A binder at this site on thioredoxin from Cavenderia fasciculata faces mixed chemistry. An exposed tryptophan sits beside the active-site cysteines, flanked on one side by an acidic stretch and on the other by small residues with accessible backbone. Covering the nonpolar parts means taking water from polar neighbours, which then need other partners.

The target sequence is: MSYIEPKSAQEFDSAIESALKNDPYVVIYYTATWCGPCRAIAPVFTKSSQDNTNVKFFKVDIDLTQESPRVATISSVPKFEFYKSGSKVSEFAGASAANLNKSVADLQA

The starting antibody Fv is: VH: QVQLQQSDAELVKPGASVKISCKASGYNFTFSYIHWVKQKPEQGLEWIGYIILEDGDTKYNEKFKGKATLTADKSSSTAYMQLNSLTSEDSAVYFCKMIIPEYWGQGTTLTVSS VL: DIVMTQSQKFMSTSLGNRVSVTCKASQNINIYLAWFQQKPGQSPKTLIYSATNRKSGVPDRFTGSGSGTDFTLTINNVQSEDLAEYFCQQRLSEPLTFGGGTKLEIK

The two are predicted to dock like this:
């Protein structure tokens, strides 16, 4: 798998804590099965995760992870968060392939 | 506290239109998706569709295309559902809801009567 | 469309008993199923999400089980306040369809 796909709030919380401590670049993509725009951007996210092997990618289903404190702050999907050395450096909502590609490139710059 | 406050019950004549509102309060941008659900006694619940408050994008159950029109006013955090060409089959309680976080409006009863 | 079937329309029980409400999907929906409780005259309330996960604040006597096509909501030690209608909803794909509901009476 080119990205981590947590199946529970506990799995997400554990995996993201570890990634933010150990990985220089982390991208979190919040999605839902009932989100039409999410289906449109999913191929772009998958391609990005395959092309950028230095970046740790998370695909987080907000329905499966509802009890996570991080998911409690998510008010829209698709939502993308970008972390460098454990700190959030940018985020955006909406199904913009241009924003996703630019943000992943900027993260590694 | 997140709340979804719906407009009052409506009694309308066949052939008319009605517009039901759903005002979100608490956190302005924490409720991007407002879903609408129809409940008839003894017939259960039907998903109508959703609207995204931030940009007005909609998705409809095919069964309700042409019957329901979803709109939103982002500045007031209010979603609207207009029901057209009303018949007695449209008499129901209509709910707005969010999936995340999980909240339901109180419901709006629509009675279509000659 | 994915059809959700609750074959038990009505159930009757006594305080303290265990009851099980079933829900069957017309195709594999993995674990993308929610259970709701609706008391008379009230809006629905979410009990269970993702087939087995209890929402915060829901008593632990409510448990969800199943995956794929067959799902069960179990209520242990039934209380008087559990008088309600219970229904499932699949959340895998639009339209997000509901089961027909199961009305629970308490003798």

All structures and binding effects here are a model's plausible guesses, not measurements. Numbering runs sequentially along each chain, without an antibody numbering scheme. Mutations are always in the antibody, and the residues it touches are the target's. Each mutant is built on, and compared with, the best design so far.

The first mutant is heavy-chain Tyr33→Phe, in CDR-H1. The tyrosine lies against target Trp34 and Val77 and hydrogen-bonds to the Val77 backbone. The predicted effect is positive, and the mutation is kept. Phenylalanine gives up the hydrogen bond but retains the packing and adds Cys35, while heavy-chain Phe31 reaches Gly94. This largely nonpolar patch probably suits a ring with no hydroxyl to bury.

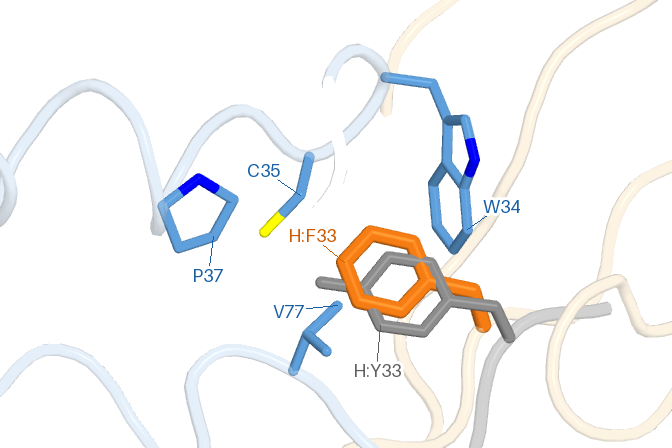
Heavy-chain Tyr33→Phe, with the old side chain gray, the new one orange, and target Trp34, Cys35, Pro37 and Val77 blue. In every panel, a dashed line is a polar contact in that particular model; the text follows the consensus of the predictions, so the two can differ.

Next come heavy-chain Asn28→Asp, Phe29→Leu and Phe31→Tyr, with light-chain Leu96→Phe. In the heavy chain, Asn28 bonds through its backbone to target Ser75, Phe29 has no stable partner, and Phe31 covers Ala93 and Gly94; light-chain Leu96 meets Trp34. The set is expected to enhance affinity and is carried forward. Heavy-chain Tyr31 and light-chain Phe96 keep their predecessors' partners, the other two make no lasting contact, and light-chain Tyr49 gains a hydrogen bond to Gln66. These modest changes do not single out a cause.

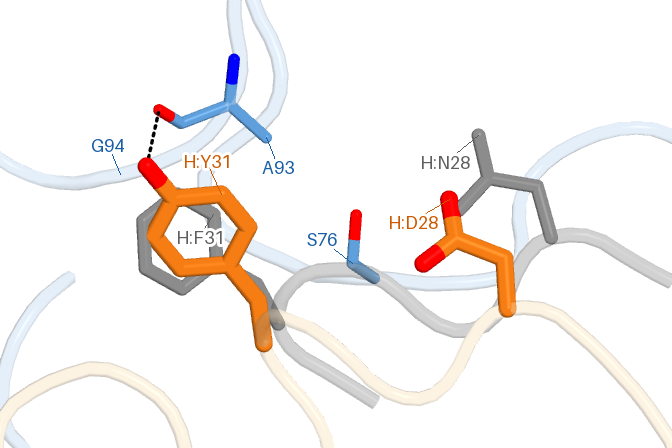
Heavy-chain Phe31→Tyr and Asn28→Asp, with target Ser76, Ala93 and Gly94.

Heavy-chain Ser32→Ala and Ile99→Val are then combined with light-chain Asn30→Gly and Pro95→Arg. Only heavy-chain Ile99 has a steady partner, target Trp34. This combination is predicted to be helpful and becomes the best design so far. Valine still meets Trp34, alanine grazes Ser75 and Ser76, and light-chain Leu92 and Glu94 gain contacts with Thr33 and Trp34, although hydrogen bonds to Gly36 and Gln66 disappear. Smaller side chains may let the loops settle differently around the tryptophan.

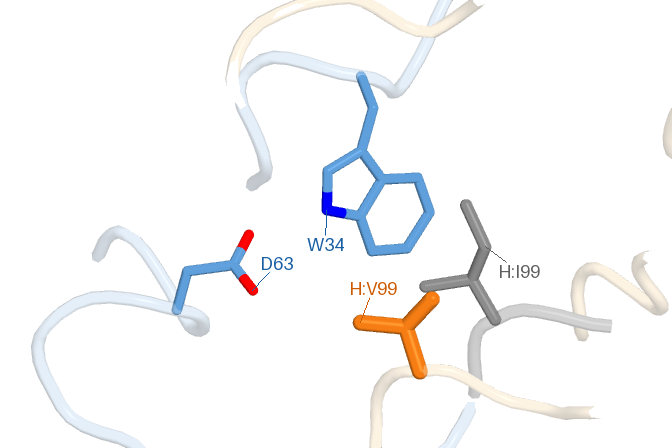
Heavy-chain Ile99→Val, with target Trp34 and Asp63.

Another mutant joins heavy-chain Ala32→Tyr, Phe33→Leu and Val99→Glu to light-chain Tyr32→Leu. The alanine is beside target Ser75 and Ser76, the phenylalanine and valine both meet Trp34, and the tyrosine spans Thr33, Asp61, Asp63 and Leu64, hydrogen-bonding to Asp61. The predicted effect is strongly negative. No reliable binding arrangement emerges. Losing two aromatic rings and placing a charge against the tryptophan are both plausible causes.

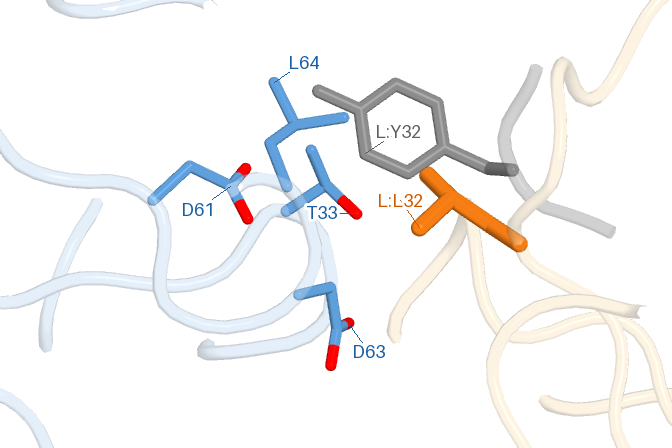
Light-chain Tyr32→Leu, with target Thr33, Asp61, Asp63 and Leu64.

Heavy-chain Ile52→Pro and Ile100→Ser accompany light-chain Tyr49→Pro and Leu92→Gly. In that order, the original residues rest on target Pro37, Ile62, the Gln66 and Glu67 pair, and Thr33. Together they are expected to reduce affinity sharply, and the complex cannot be placed with confidence. Every substitution removes packing surface, and the prolines may also distort the backbone.

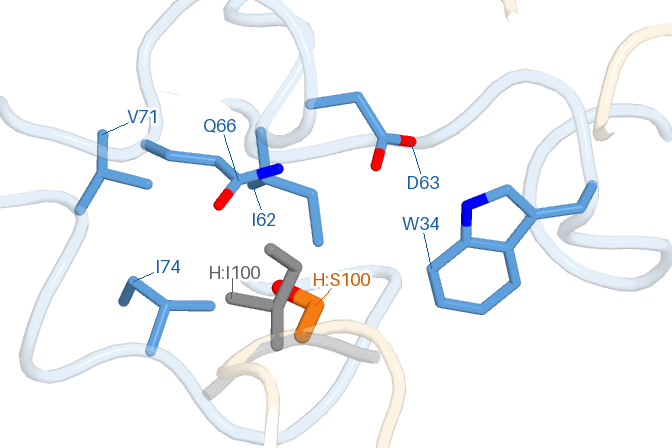
Heavy-chain Ile100→Ser, laid onto the earlier design's pose, with target Trp34, Ile62, Asp63, Gln66, Val71 and Ile74.

The next mutant carries heavy-chain Tyr27→Thr and Phe33→Gly, plus light-chain Tyr32→Asn and Leu92→Pro. Heavy-chain Tyr27 bonds through its backbone to target Ser75, and its neighbour Phe33 covers Trp34, Cys35, Pro37 and Val77. The light-chain pair both touch Thr33, with the tyrosine also bonded to Asp61. These changes are predicted to be very harmful, leaving the orientation uncertain. Glycine and asparagine probably cannot replace the broad aromatic surfaces, though no mutation is tested alone here.

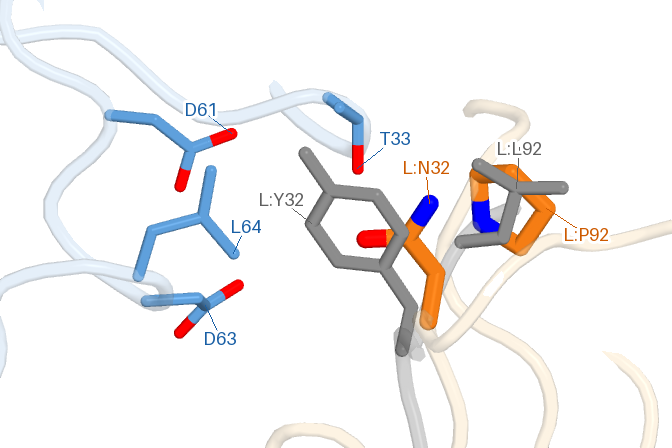
Light-chain Tyr32→Asn and Leu92→Pro, with target Thr33, Asp61, Asp63 and Leu64.

Heavy-chain Thr30→Ser and Ile100→Thr come with light-chain Ile31→Val. The threonine skims target Ser76 and Ala93, the CDR-H3 isoleucine touches Ile62, and the light-chain isoleucine lies on Leu64. The predicted effect is positive, so all three stay. Heavy-chain Ser30 bonds through its backbone to Ser76, while the new threonine packs against Trp34 and Ile62 and hydrogen-bonds to the Ile74 backbone. The valine only brushes Leu64, and light-chain Lys55 gains a salt bridge to Glu67. Threonine, with both a methyl and a hydroxyl, may suit this partly polar spot, but the credit is shared.

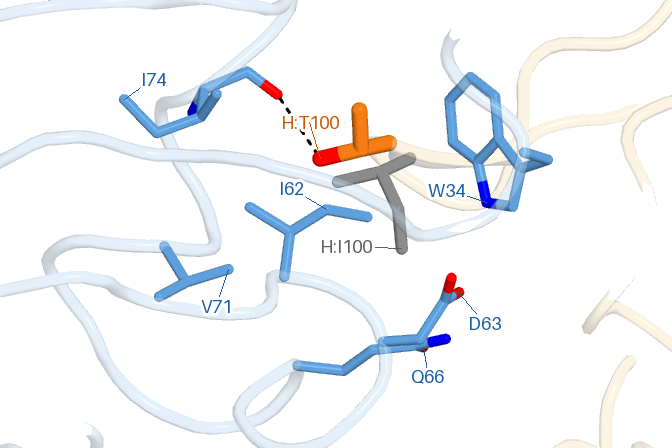
Heavy-chain Ile100→Thr, with target Trp34, Ile62, Asp63, Gln66, Val71 and Ile74.

Heavy-chain Tyr31→Val and Pro101→Glu are tried with light-chain Arg91→Gln and Leu92→Val. The tyrosine lies across target Ser76, Ala93 and Gly94, making backbone hydrogen bonds to Ser76 and Val77, and the proline touches Ser75. Both light-chain residues bond through their backbones to Thr33, and the arginine pairs with Asp63. A large reduction in affinity is expected, and no dependable pose is found. Besides losing a ring, the antibody becomes more negative near an acidic surface, which may contribute.

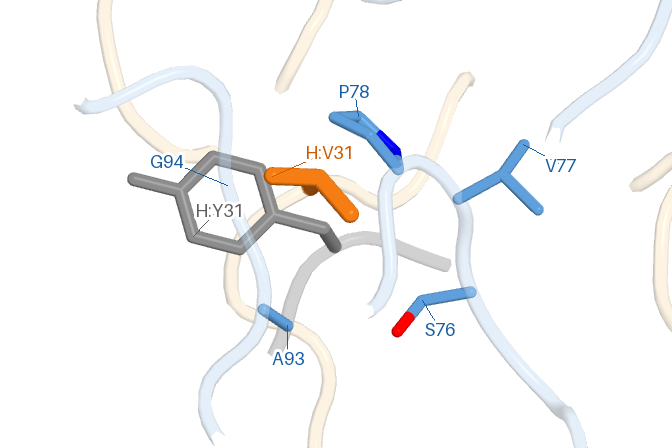
Heavy-chain Tyr31→Val, with target Ser76, Val77, Pro78, Ala93 and Gly94.

Heavy-chain Glu102→Asp shortens a CDR-H3 residue that only grazes target Gln66. It is predicted to be harmless but brings no clear gain, so glutamate stays. Aspartate makes the same marginal contact. The salt bridge from light-chain Arg91 to Asp63 disappears, suggesting that this pairing is not essential.

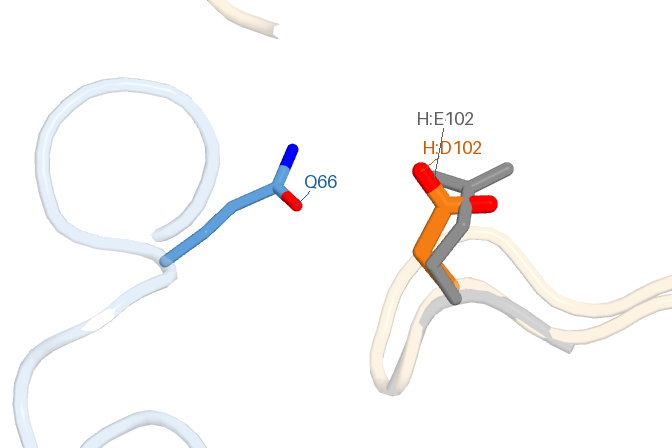
Heavy-chain Glu102→Asp, with target Gln66.

Heavy-chain Phe33→Leu returns, now with light-chain Tyr32→Glu, Tyr49→Phe and Ser56→Asn. The phenylalanine covers the target's Trp34 patch, the first tyrosine bonds to Asp61, the second lies along Gln66 and Glu67, and the serine bonds to Glu67. The predicted effect is heavily negative, with no trustworthy docking. Glutamate would probably be repelled by Asp61 and Asp63. Once again both central aromatic rings go together, so their separate importance remains unknown.

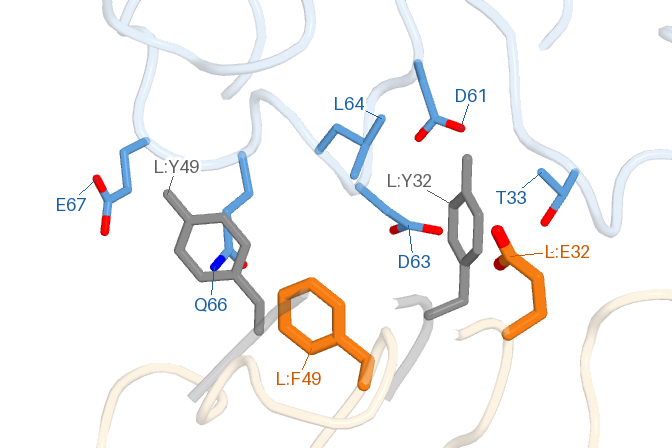
Light-chain Tyr32→Glu and Tyr49→Phe, with target Thr33, Asp61, Asp63, Leu64, Gln66 and Glu67.

Within CDR-H1, heavy-chain Leu29→Tyr, Ser30→Arg and Ala32→Ser alter residues alongside target Ser75 and Ser76, where the original serine makes a backbone hydrogen bond. The trio is expected to reduce affinity greatly. The new serine bonds to the Ser75 backbone, but tyrosine hardly makes contact and arginine finds no partner. Heavy-chain Asp28 also loses a bond to Ser76 and a salt bridge to Lys79, both present in the best design so far. The bulkier residues may shift the loop away.

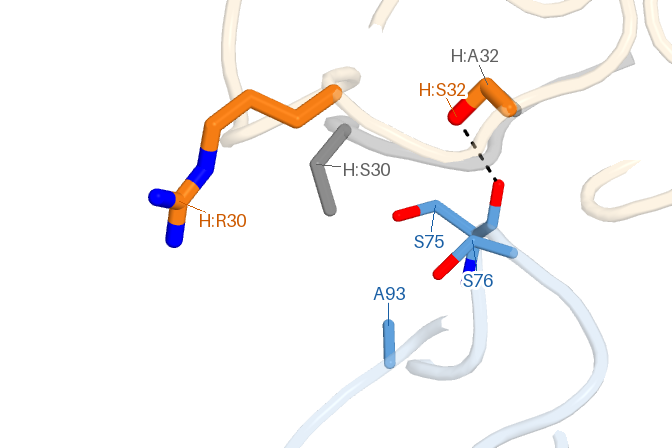
Heavy-chain Ala32→Ser and Ser30→Arg, with target Ser75, Ser76 and Ala93.

Heavy-chain Tyr31→Gly is paired with light-chain Ser56→Asn, Arg91→Phe and Leu92→His. The tyrosine covers target Ser76, Ala93 and Gly94, the serine bonds to Glu67, and the arginine and leucine hold Thr33. This mutant is predicted to be severely harmful. The antibody adopts a different pose, with the glycine bonded to the Glu5 backbone and the phenylalanine just reaching Gln10. Disturbing both flanks at once probably leaves too little to favor the original site.

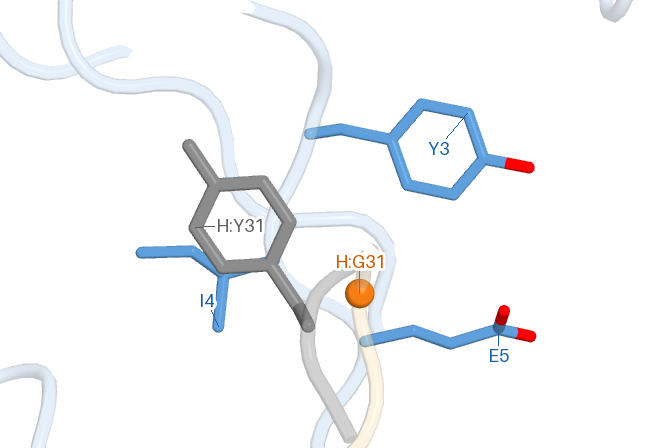
Heavy-chain Tyr31→Gly, with the old binder laid onto the new pose and target Tyr3, Ile4 and Glu5.

Heavy-chain Leu29→Tyr and Thr100→Ser are combined with light-chain Tyr49→Lys. The leucine brushes target Ser75 and Ser76, the threonine engages Trp34, Ile62 and Ile74, and the tyrosine rests on Gln66 and Glu67. The predicted effect is negative. Serine retains only Trp34, suggesting a role for threonine's methyl, and lysine forms no salt bridge despite the nearby acids. Heavy-chain Asp28 again loses Ser76 and Lys79, as it did in the other mutant with tyrosine at heavy-chain position 29.

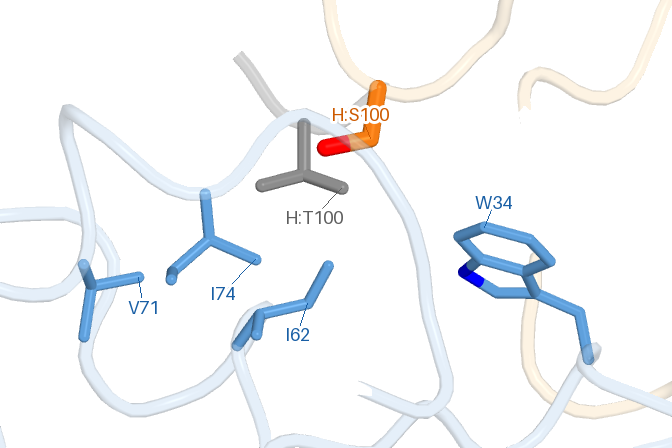
Heavy-chain Thr100→Ser, with target Trp34, Ile62, Val71 and Ile74.

Light-chain Phe96→Leu restores the starting residue in CDR-L3, where the ring touches target Trp34. This reversal is expected to enhance affinity and is retained. Leucine makes no steady contact itself, but heavy-chain Thr100 trades its Ile74 hydrogen bond for one to Asp63 and gains packing with Gln66. Less bulk may let CDR-H3 sit more comfortably. Phenylalanine arrived in a favorable group, which shows why a group's result cannot be credited to every member.

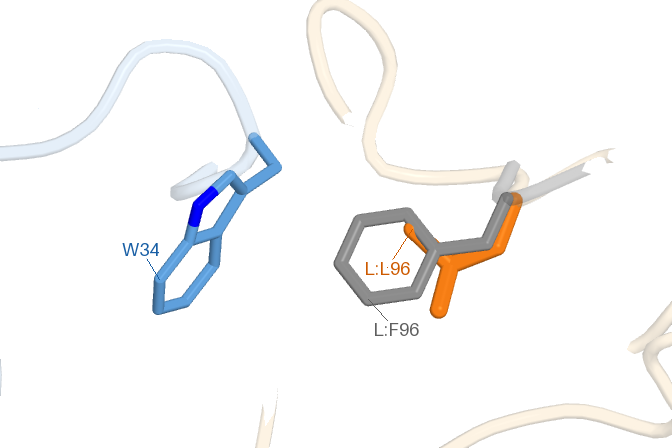
Light-chain Phe96→Leu, with target Trp34.

Light-chain Ser50→Phe replaces a CDR-L2 residue that hydrogen-bonds to the backbone of target Asp63. On its own, it is predicted to be very harmful. The ring packs against Asp63 and Leu64, but the hydrogen bond goes, light-chain Tyr32 loses packing with Asp61 and Asp63, and heavy-chain Thr100 leaves Gln66. The likely problem is crowding at a spot suited to a small polar side chain.

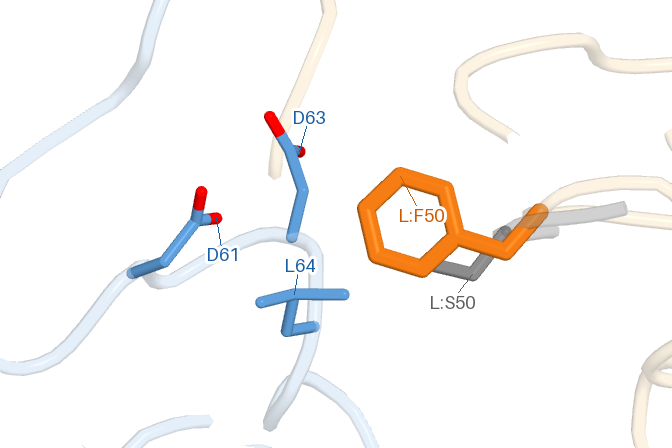
Light-chain Ser50→Phe, with target Asp61, Asp63 and Leu64.

In CDR-H3, heavy-chain Thr100→Ile, Pro101→Gly and Glu102→Gly change consecutive residues. The threonine touches target Ile62 and Gln66 and bonds to Asp63, the proline meets Ser75, and the glutamate has no regular partner. Affinity is expected to fall steeply. Isoleucine reaches Trp34, Ile62, Ser75, Ser76 and Val77, but the glycines make no lasting contact and heavy-chain Phe33 loses Pro37. Since earlier designs accommodate this isoleucine, added loop flexibility is a plausible cause, alongside the lost hydrogen bond.

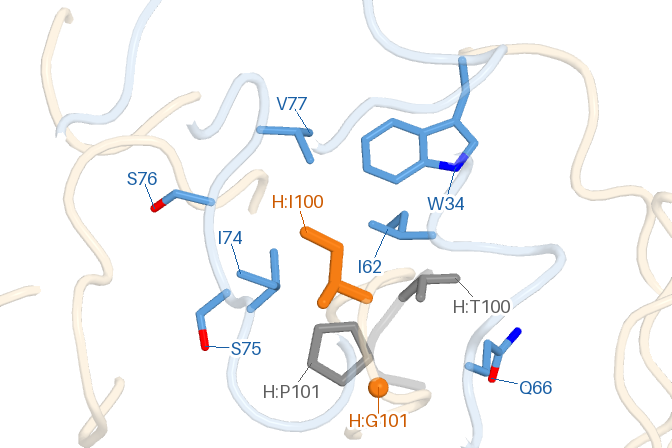
Heavy-chain Thr100→Ile and Pro101→Gly, with target Trp34, Ile62, Gln66, Ile74, Ser75, Ser76 and Val77.

Heavy-chain Asp28→Ser and Tyr31→Asp come with light-chain Asn53→Leu and Ser93→Asp. The heavy-chain pair both bond to target Ser76, with the aspartate also pairing with Lys79 and the tyrosine covering Ala93 and Gly94. The asparagine has no stable contact, and the serine grazes Trp34. The predicted effect is strongly negative. Contacts with Lys79, Ala93 and Gly94 vanish, as do the CDR-H1 hydrogen bonds to Ser76, while the mutated light-chain residues add little. A loosened CDR-H1 is the likeliest explanation.

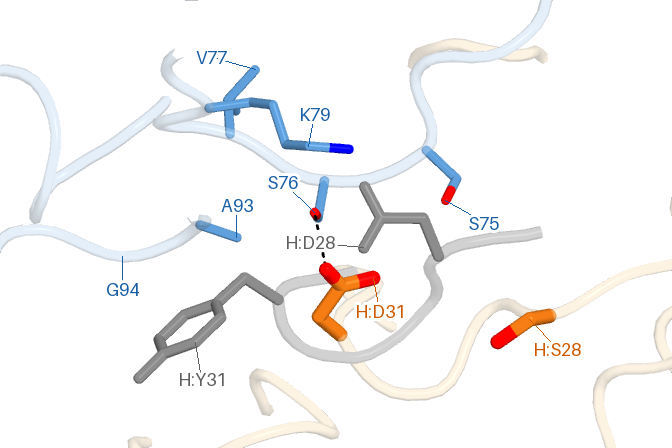
Heavy-chain Tyr31→Asp and Asp28→Ser, with target Ser75, Ser76, Val77, Lys79, Ala93 and Gly94.

The best design overall is the one produced by the light-chain Phe96→Leu reversal. It carries heavy-chain Asn28→Asp, Phe29→Leu, Thr30→Ser, Phe31→Tyr, Ser32→Ala, Tyr33→Phe, Ile99→Val and Ile100→Thr, with light-chain Asn30→Gly, Ile31→Val and Pro95→Arg. Its predicted binding is far better than that of the starting design, and its interface is modelled with confidence.

Its sequence is: VH: QVQLQQSDAELVKPGASVKISCKASGYDLSYAFIHWVKQKPEQGLEWIGYIILEDGDTKYNEKFKGKATLTADKSSSTAYMQLNSLTSEDSAVYFCKMVTPEYWGQGTTLTVSS VL: DIVMTQSQKFMSTSLGNRVSVTCKASQNIGVYLAWFQQKPGQSPKTLIYSATNRKSGVPDRFTGSGSGTDFTLTINNVQSEDLAEYFCQQRLSERLTFGGGTKLEIK

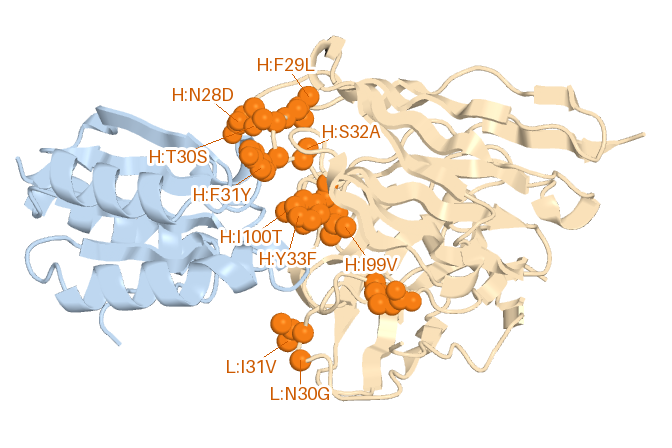
The whole final complex, with the target pale blue, the binder pale orange, and side chains that differ from the start as orange spheres.

The predictions favor nonpolar cover for target Trp34, with phenylalanine at heavy-chain position 33 extending over Cys35, Pro37 and Val77, a compact valine at heavy-chain 99, and leucine over phenylalanine at light-chain 96. On the acidic flank they favor hydrogen-bond donors: light-chain Tyr32 for Asp61, and light-chain Ser50 and heavy-chain Thr100 for Asp63. Light-chain Tyr49 covers Gln66 and Glu67, while the backbone of light-chain 91 and 92 holds Thr33. On the other flank, the preferred CDR-H1 bonds to Ser76, offers heavy-chain Asp28 to Lys79, and lays heavy-chain Tyr31 over Ala93 and Gly94.

The clearest thing to avoid is a bulky ring at light-chain 50. On weaker evidence from combined mutations, the predictions also disfavor removing the interface's aromatic rings, placing acids against Trp34 or the Asp61 and Asp63 pair, enlarging heavy-chain 29 and 30, and loosening CDR-H3 with glycines.